The target is an AsnC/Lrp transcription regulator ligand binding domain-containing protein from Nitrososphaeria.

Target sequence (possibly one domain of the protein): MSEAYVLLNVNYKKQSSVIDQIKLLSTVKAVKSVYGIYDLVVIFESDNLQQVKSEIDEKLPLIDGIENMTTLISVS

Starting nanobody, numbered sequentially along the chain: DVQLQESGGGLVQAGGSLRLSCAASGSVSDMNVLGWWRQAPGKEREFVARITSSGSILLADSVKGRFTISIDSAENTLALQMNRLKPEDTAVYYCFAERSPDYWGQGTQVTVSS

Folding the sequences together gives this model.
């Protein structure tokens, strides 16, 4: 089981729409609103790391309203 | 149907700059997403930069502060200004447009020598 964390900044007018679209991604475990430099933390979890990477690289960037994206992949 | 044609690739020394252009046969303003992905030999294709119809810009972490994405509505082109290039930026760069279906260009080679 592999985990990845994606830290997002989002257009505040589009935050609800961004969250709704992220939740449709098959490897997303959770989406959390946070206080600080970033607005959202997206937690990905799957037995298939390649599927997680594909969603982060090919699907997540297509969501209108995401303005910054930083990916952290968990080791062990 | 939309056709995308990349240009501006080539060989450059590390620290140098290149400007990629992508000409579209359809209006770029009609696309939901316009962007650049790249693929190095033996690696999976990765996201570089995109701009949405609302003007929202997103850049990959590896290129922030070095690359700039823009649309020239008068020329109907998508551009990628690449500064302070590194050998790690060596790849085929693909222009991408999304408006159901997705459209990809044929790619342009960028090679950065040290």
């Amino acid at each position: 089981m592999s985990e990845a964390y994606v830290l997002l900044n989002v257009n505040y007018k589009k935050q609800s729409s961004v969250i709704d679209q992220i939740k449709l991604l098959s490897t997303v475990k959770a989406v959390k609103s946070v206080y600080g430099i970033y607005d959202l933390v997206v937690i990905f979890e799957s037995d298939n790391l390649q599927q997680v990477k594909s969603e982060i690289d090919e699907k997540l960037p297509l969501i209108d309203g995401i303005e910054n994206m930083t990916t952290l992949i968990s080791v062990s | 149907d939309v056709q995308l044609q990349e240009s501006g690739g080539g060989l450059v020394q590390a620290g140098g700059s290149l400007r990629l252009s992508c000409a579209a046969s359809g209006s770029v303003s009609d696309m939901n997403v316009l962007g650049w992905w790249r693929q190095a030999p033996g690696k999976e294709r990765e996201f570089v930069a995109r701009i949405t119809s609302s003007g929202s810009i997103l850049l990959a972490d590896s290129v922030k502060g070095r690359f700039t994405i823009s649309i020239d509505s008068a020329e109907n082109t998508l551009a990628l200004q690449m500064n302070r290039l590194k050998p790690e930026d060596t790849a085929v760069y693909y222009c991408f447009a999304e408006r159901s279906p997705d459209y990809w260009g044929q790619g342009t080679q960028v090679t950065v020598s040290s």

All structures and binding effects described here are computed predictions, and none has been measured.

## Candidate 1: T52Y

With T52Y, the complex is predicted to be far more loosely bound than with the starting design, which is the first baseline. Thr52, in the binder's CDR2, hydrogen bonds to target Asp64 and packs against it. Tyrosine keeps a hydroxyl but carries it at the far end of a large ring, probably too far out to serve the same loop residue. The candidate has no reliable docked structure, and Thr52 stays.

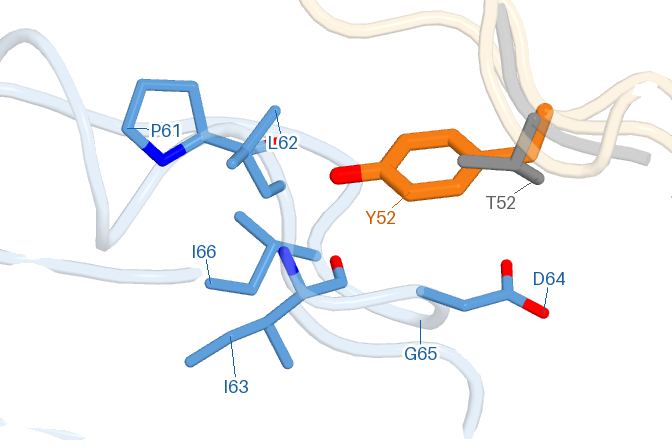
T52Y laid onto the baseline pose near target Pro61 to Ile66, with the old side chain in gray, the new one in orange and target residues in blue. The close-ups each come from a single predicted structure, whose polar contacts are dashed; the description keeps to bonds found in a majority of the models.

## Candidate 2: T52K

The replacement is T52K, and the predicted verdict is strongly destabilizing for binding. Lysine might seem a natural partner for target Asp64, but no dependable binding arrangement emerges. Its charge sits at the end of a long, flexible chain, whereas threonine offers a hydrogen bond close to the backbone. Fit appears to matter more here than complementary charge, and the baseline is unchanged.

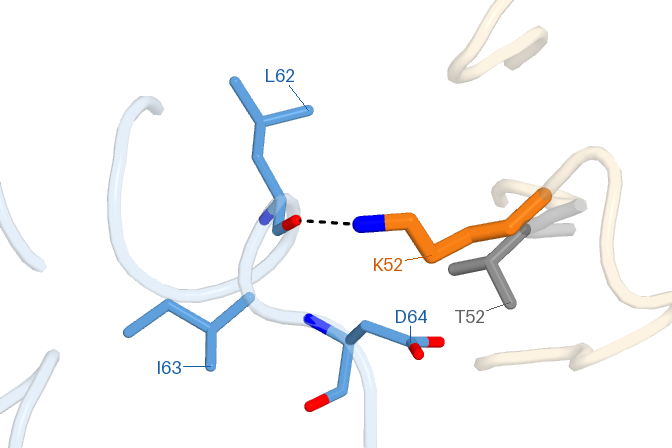
T52K beside target Leu62, Ile63 and Asp64.

## Candidate 3: L58D

Put simply, L58D is expected to make the binder stick to the target much less tightly. Leu58, in the binder's CDR2, rests against target Pro61, Ile66, Asn68 and Met69, a largely nonpolar patch. Aspartate offers little hydrophobic surface, and burying its charge without a partner is costly. Both effects could explain why the candidate cannot be placed on the target with confidence. Leu58 is retained.

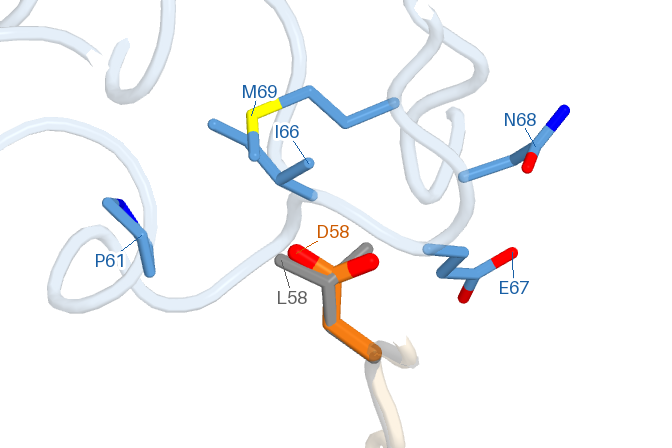
L58D laid onto the baseline pose near target Pro61, Ile66, Glu67, Asn68 and Met69.

## Candidate 4: R50Y

In the R50Y variant, the binder's predicted hold on the target is far weaker. Arg50, also in CDR2, hydrogen bonds to the backbone of target Pro61, Ile63 and Ile66. Its guanidinium group can donate to several carbonyl oxygens at once, which suits the place where a helix gives way to a loop. A tyrosine hydroxyl is unlikely to reproduce that network. The docking becomes uncertain, and Arg50 is kept.

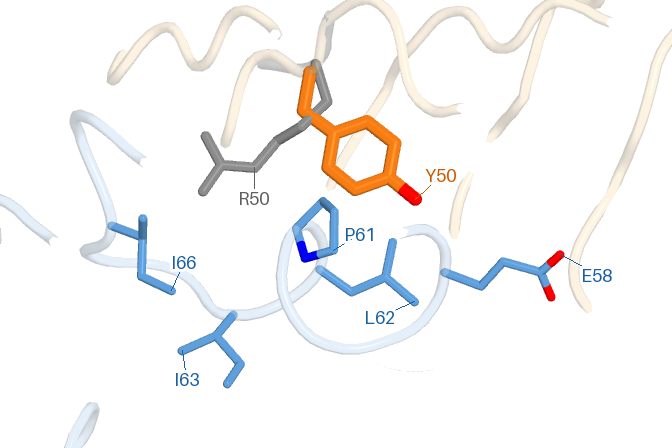
R50Y laid onto the baseline pose near target Glu58, Pro61, Leu62, Ile63 and Ile66.

## Candidate 5: V33H

With V33H, the modelled complex seems much more loosely bound. Val33, in the binder's CDR1, makes a hydrophobic contact with Leu62 on a target helix. Histidine is larger and more polar, and either property could spoil this pairing, although there is no trustworthy bound structure to show which does. The baseline keeps valine.

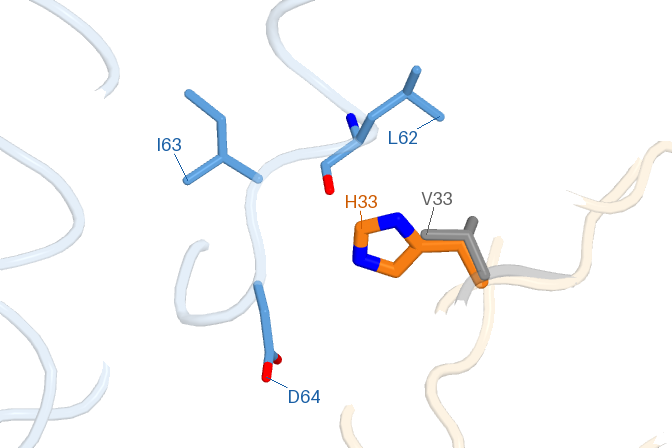
V33H laid onto the baseline pose near target Leu62, Ile63 and Asp64.

## Candidate 6: S56T

For S56T, the computed verdict is stabilizing for binding. Ser56, in the binder's CDR2, hydrogen bonds to the backbone of target Ile66. Threonine gives up that bond and instead packs against Glu67, at the start of a target strand. The added methyl group may make the difference, suggesting that snug packing is worth more at this position than the original polar contact. This candidate becomes the baseline.

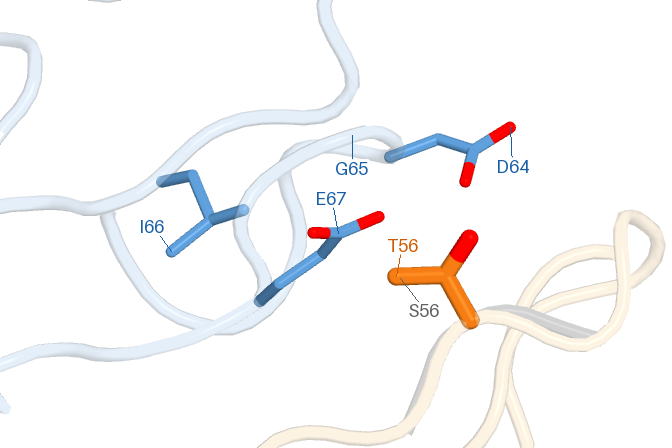
S56T beside target Asp64, Gly65, Ile66 and Glu67.

## Candidate 7: F96L

F96L is predicted to make the binder stick far less tightly. Phe96, in the binder's CDR3, lies against target Leu62, the same residue that Val33 touches. Leucine is still hydrophobic, but it is shorter and lacks the broad face of the ring, so it may cover Leu62 poorly. No convincing bound arrangement is found, and Phe96 remains.

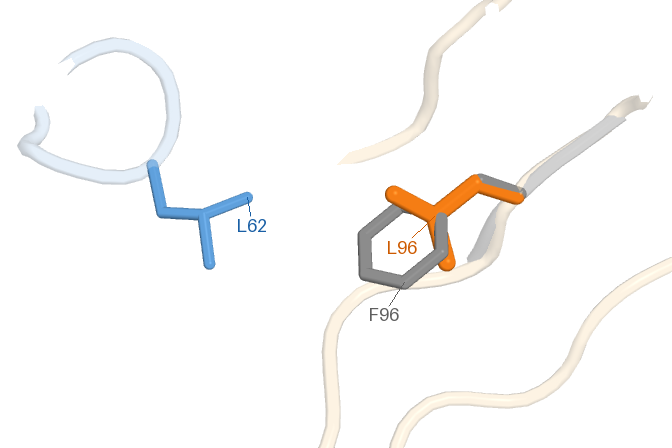
F96L laid onto the baseline pose near target Leu62.

## Candidate 8: I57Y

In the I57Y variant, the computed hold on the target is much weaker. Ile57, in the binder's CDR2, only grazes target Ile66 and Glu67, yet tyrosine here leaves the binding mode unresolved. Such marginal contacts do not explain so large a loss. An indirect effect on neighbouring Thr56 and Leu58 is possible, and the replacement is dropped.

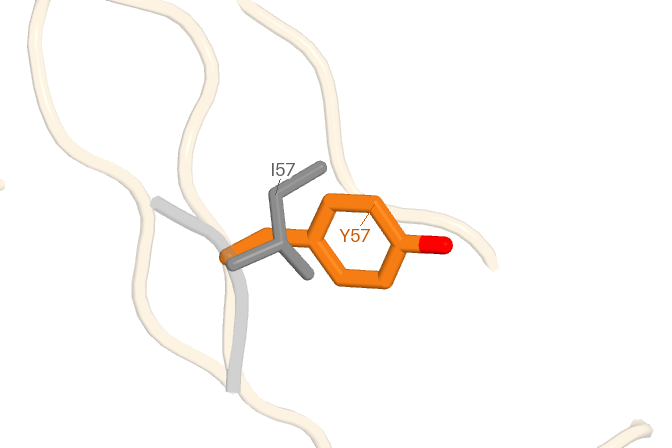
I57Y laid onto the baseline pose, with no target residue close enough to be drawn.

## Candidate 9: T56D

With T56D, the complex is predicted to be more loosely bound. In place of threonine's packing against target Glu67, the binder's Asp56 forms a salt bridge with target Lys14. It also brings a negative charge close to target Asp64 and Glu67. Repulsion from these acids, together with the lost packing, probably outweighs the new ion pair. A salt bridge has to be judged along with the other charges around it. Thr56 stays in the baseline.

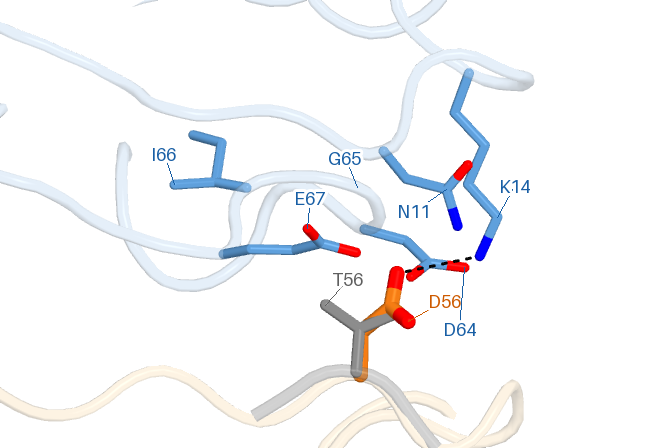
T56D among target Asn11, Lys14, Asp64, Gly65, Ile66 and Glu67.

## Candidate 10: V33L

The change is V33L, and the prediction is strongly destabilizing for binding. Leucine preserves the hydrophobic character of the binder residue facing target Leu62, but adds a carbon and moves the branch point outward. As with histidine, the candidate lacks a credible docked structure. Polarity alone therefore cannot account for both losses, and a close fit to valine's size and shape is the likelier requirement. Val33 is retained.

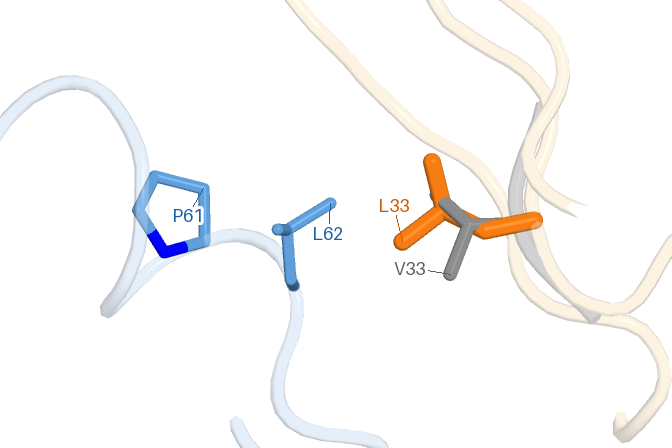
V33L laid onto the baseline pose near target Pro61 and Leu62.

## Candidate 11: P101R

In short, P101R is expected to make the binder stick to the target more tightly. Position 101 lies in the binder's CDR3, and neither proline nor arginine makes a lasting contact with the target, so the contacts do not explain the gain. Removing proline could let the loop settle differently, or the positive charge could act at a distance on the target's acidic residues, but both ideas are conjecture. Arg101 joins Thr56 in the new baseline.

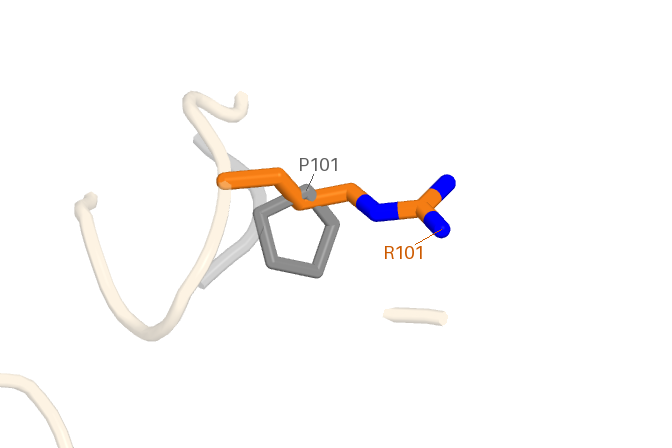
P101R, with no target residue near enough to be drawn.

## Candidate 12: T56K

In the T56K variant, the binder's hold is predicted to be far weaker. Thr56 packs against target Glu67, and a positive charge might be expected to suit both that residue and Asp64. The candidate, however, yields no well-defined complex. Lysine may be too long and flexible to pack as threonine does, and target Lys14 could repel it. Neither charge tested at this position helps, and the baseline stands.

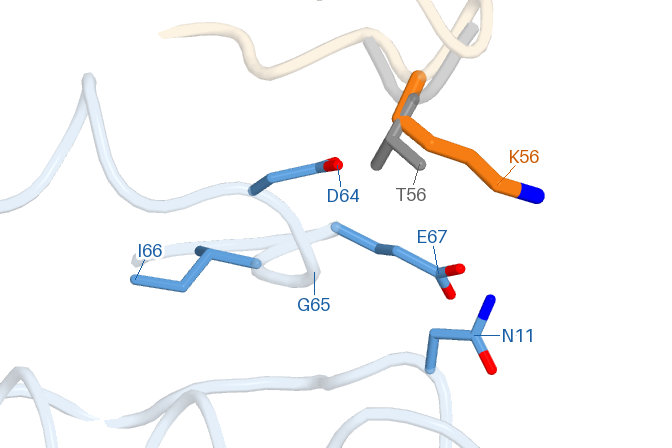
T56K beside target Asn11, Asp64, Gly65, Ile66 and Glu67.

## Candidate 13: T56W

With T56W, the computed complex seems far more loosely bound. Tryptophan offers much more nonpolar surface than the threonine that rests against target Glu67, but its placement on the target cannot be established. The rigid double ring is probably too bulky for the space beside the target loop. Thr56 is kept.

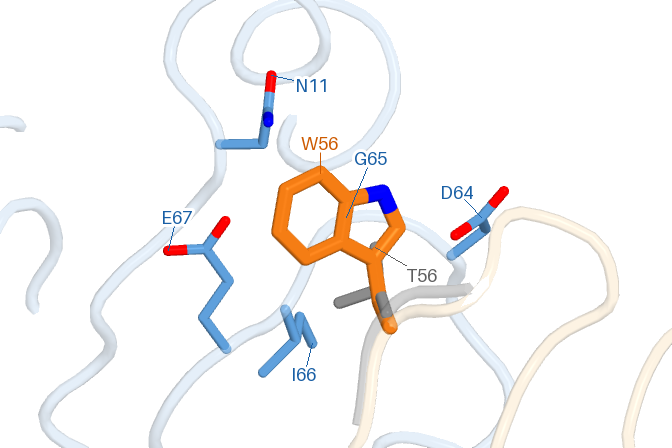
T56W beside target Asn11, Asp64, Gly65, Ile66 and Glu67.

## Candidate 14: V33M

For V33M, the predicted verdict is destabilizing for binding. The binder's Met33 still packs against target Leu62, perhaps because an unbranched chain adapts more readily than leucine or histidine. Elsewhere, framework Glu44 loses its hydrogen bond to target Gln50, and framework Glu46 comes close to the like charge of target Asp57. These changes suggest that the longer side chain shifts how the binder sits. All three larger residues fare worse than valine, which remains.

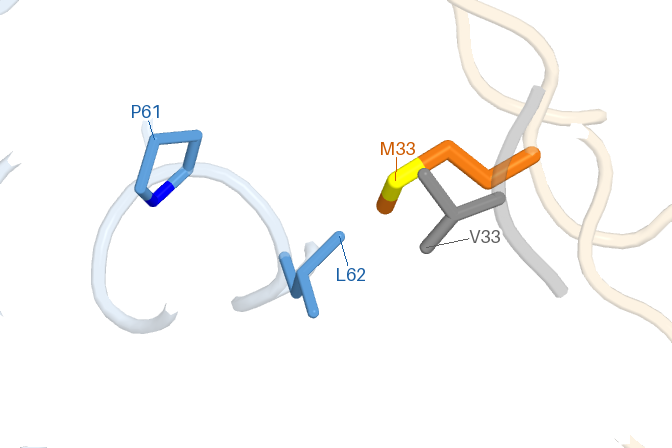
V33M beside target Pro61 and Leu62.

## Candidate 15: T52H

T52H is predicted to make the binder stick less tightly. His52 still packs against target Asp64 but loses the hydrogen bond that threonine makes to it. The penalty is smaller than with tyrosine or lysine, possibly because histidine is shorter. Together, the three replacements suggest that this position needs a compact residue with a well-placed donor. Thr52 is retained.

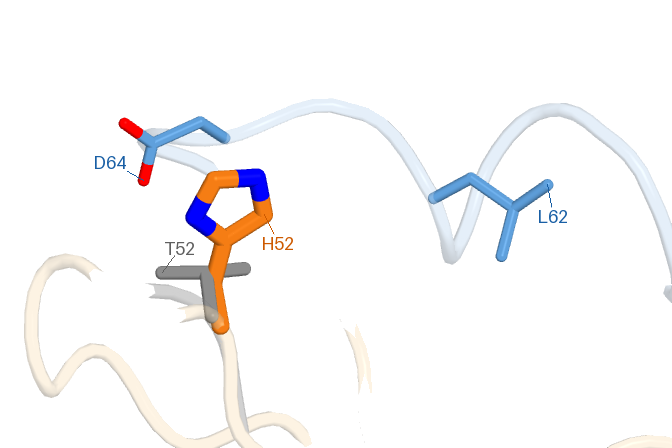
T52H beside target Leu62 and Asp64.

## Candidate 16: T56I

In the T56I variant, the binder's modelled hold on the target is stronger. Where Thr56 packs only against target Glu67, Ile56 also reaches target Asn11, Lys14 and Gly65. Although this surroundings is polar, the carbon-rich parts of lysine and glutamate and the exposed backbone at glycine can support a nonpolar side chain. Isoleucine keeps threonine's branching near the backbone and probably fills the space better, without adding charge or the bulk of tryptophan. The replacement is carried forward.

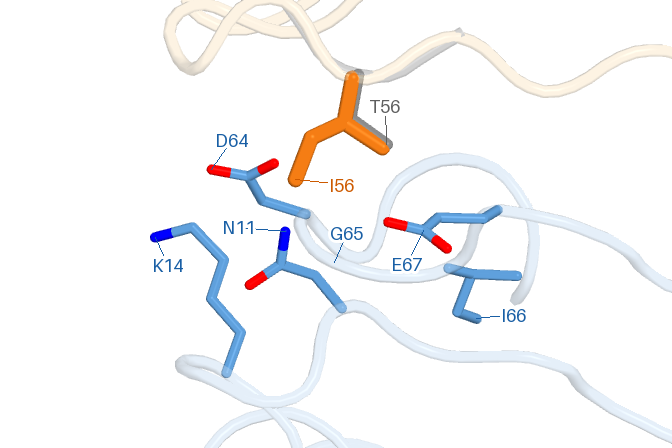
T56I among target Asn11, Lys14, Asp64, Gly65, Ile66 and Glu67.

## Final design

The best design overall is candidate 16, which differs from the start by S56I, reached through threonine, and P101R. It is predicted to bind far better than the starting nanobody, with a confidently modelled interface.

Final sequence: DVQLQESGGGLVQAGGSLRLSCAASGSVSDMNVLGWWRQAPGKEREFVARITSSGIILLADSVKGRFTISIDSAENTLALQMNRLKPEDTAVYYCFAERSRDYWGQGTQVTVSS

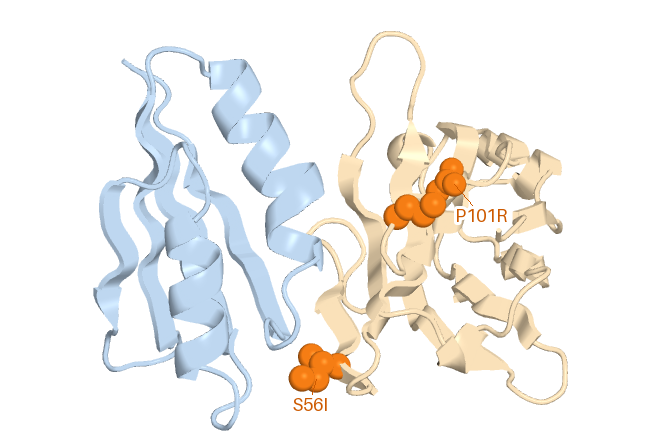
The whole final complex, with the target in pale blue, the binder in pale orange and the side chains that differ from the start as orange spheres.

## What the target favors

The predictions favor a binder that closely follows the target's helix, loop and strand from Asp57 to Thr70, with CDR2 supplying much of the contact. Binder Arg50 provides multiple donors for the target backbone, and a short hydroxyl-bearing residue, Thr52, suits target Asp64. Hydrophobic Leu58 covers the patch around target Pro61, Ile66 and Met69, while small Val33 and aromatic Phe96 meet target Leu62. Position 56 does best with a medium-sized, uncharged, branched side chain, isoleucine ahead of threonine. Arg101 and Ile57 are also preferred over the alternatives examined, for reasons the contacts leave open.

Other binder contacts persist in the final design but are not tested by replacement. Ser54 hydrogen bonds to target Lys14 and Asp64, framework Trp37 and Phe47 lie against the target helix, and framework Asp61 and Lys64 hydrogen bond to target Thr70 and Asn68, respectively.

The predictions argue against larger residues at binder positions 33 and 52, either charge or a bulky ring at 56, an acid at 58, tyrosine at 50 or 57, and leucine in place of the ring at 96. Adding charge opposite a charged target residue brings no predicted gain in these candidates, whereas a modest increase in well-fitted nonpolar surface at position 56 does.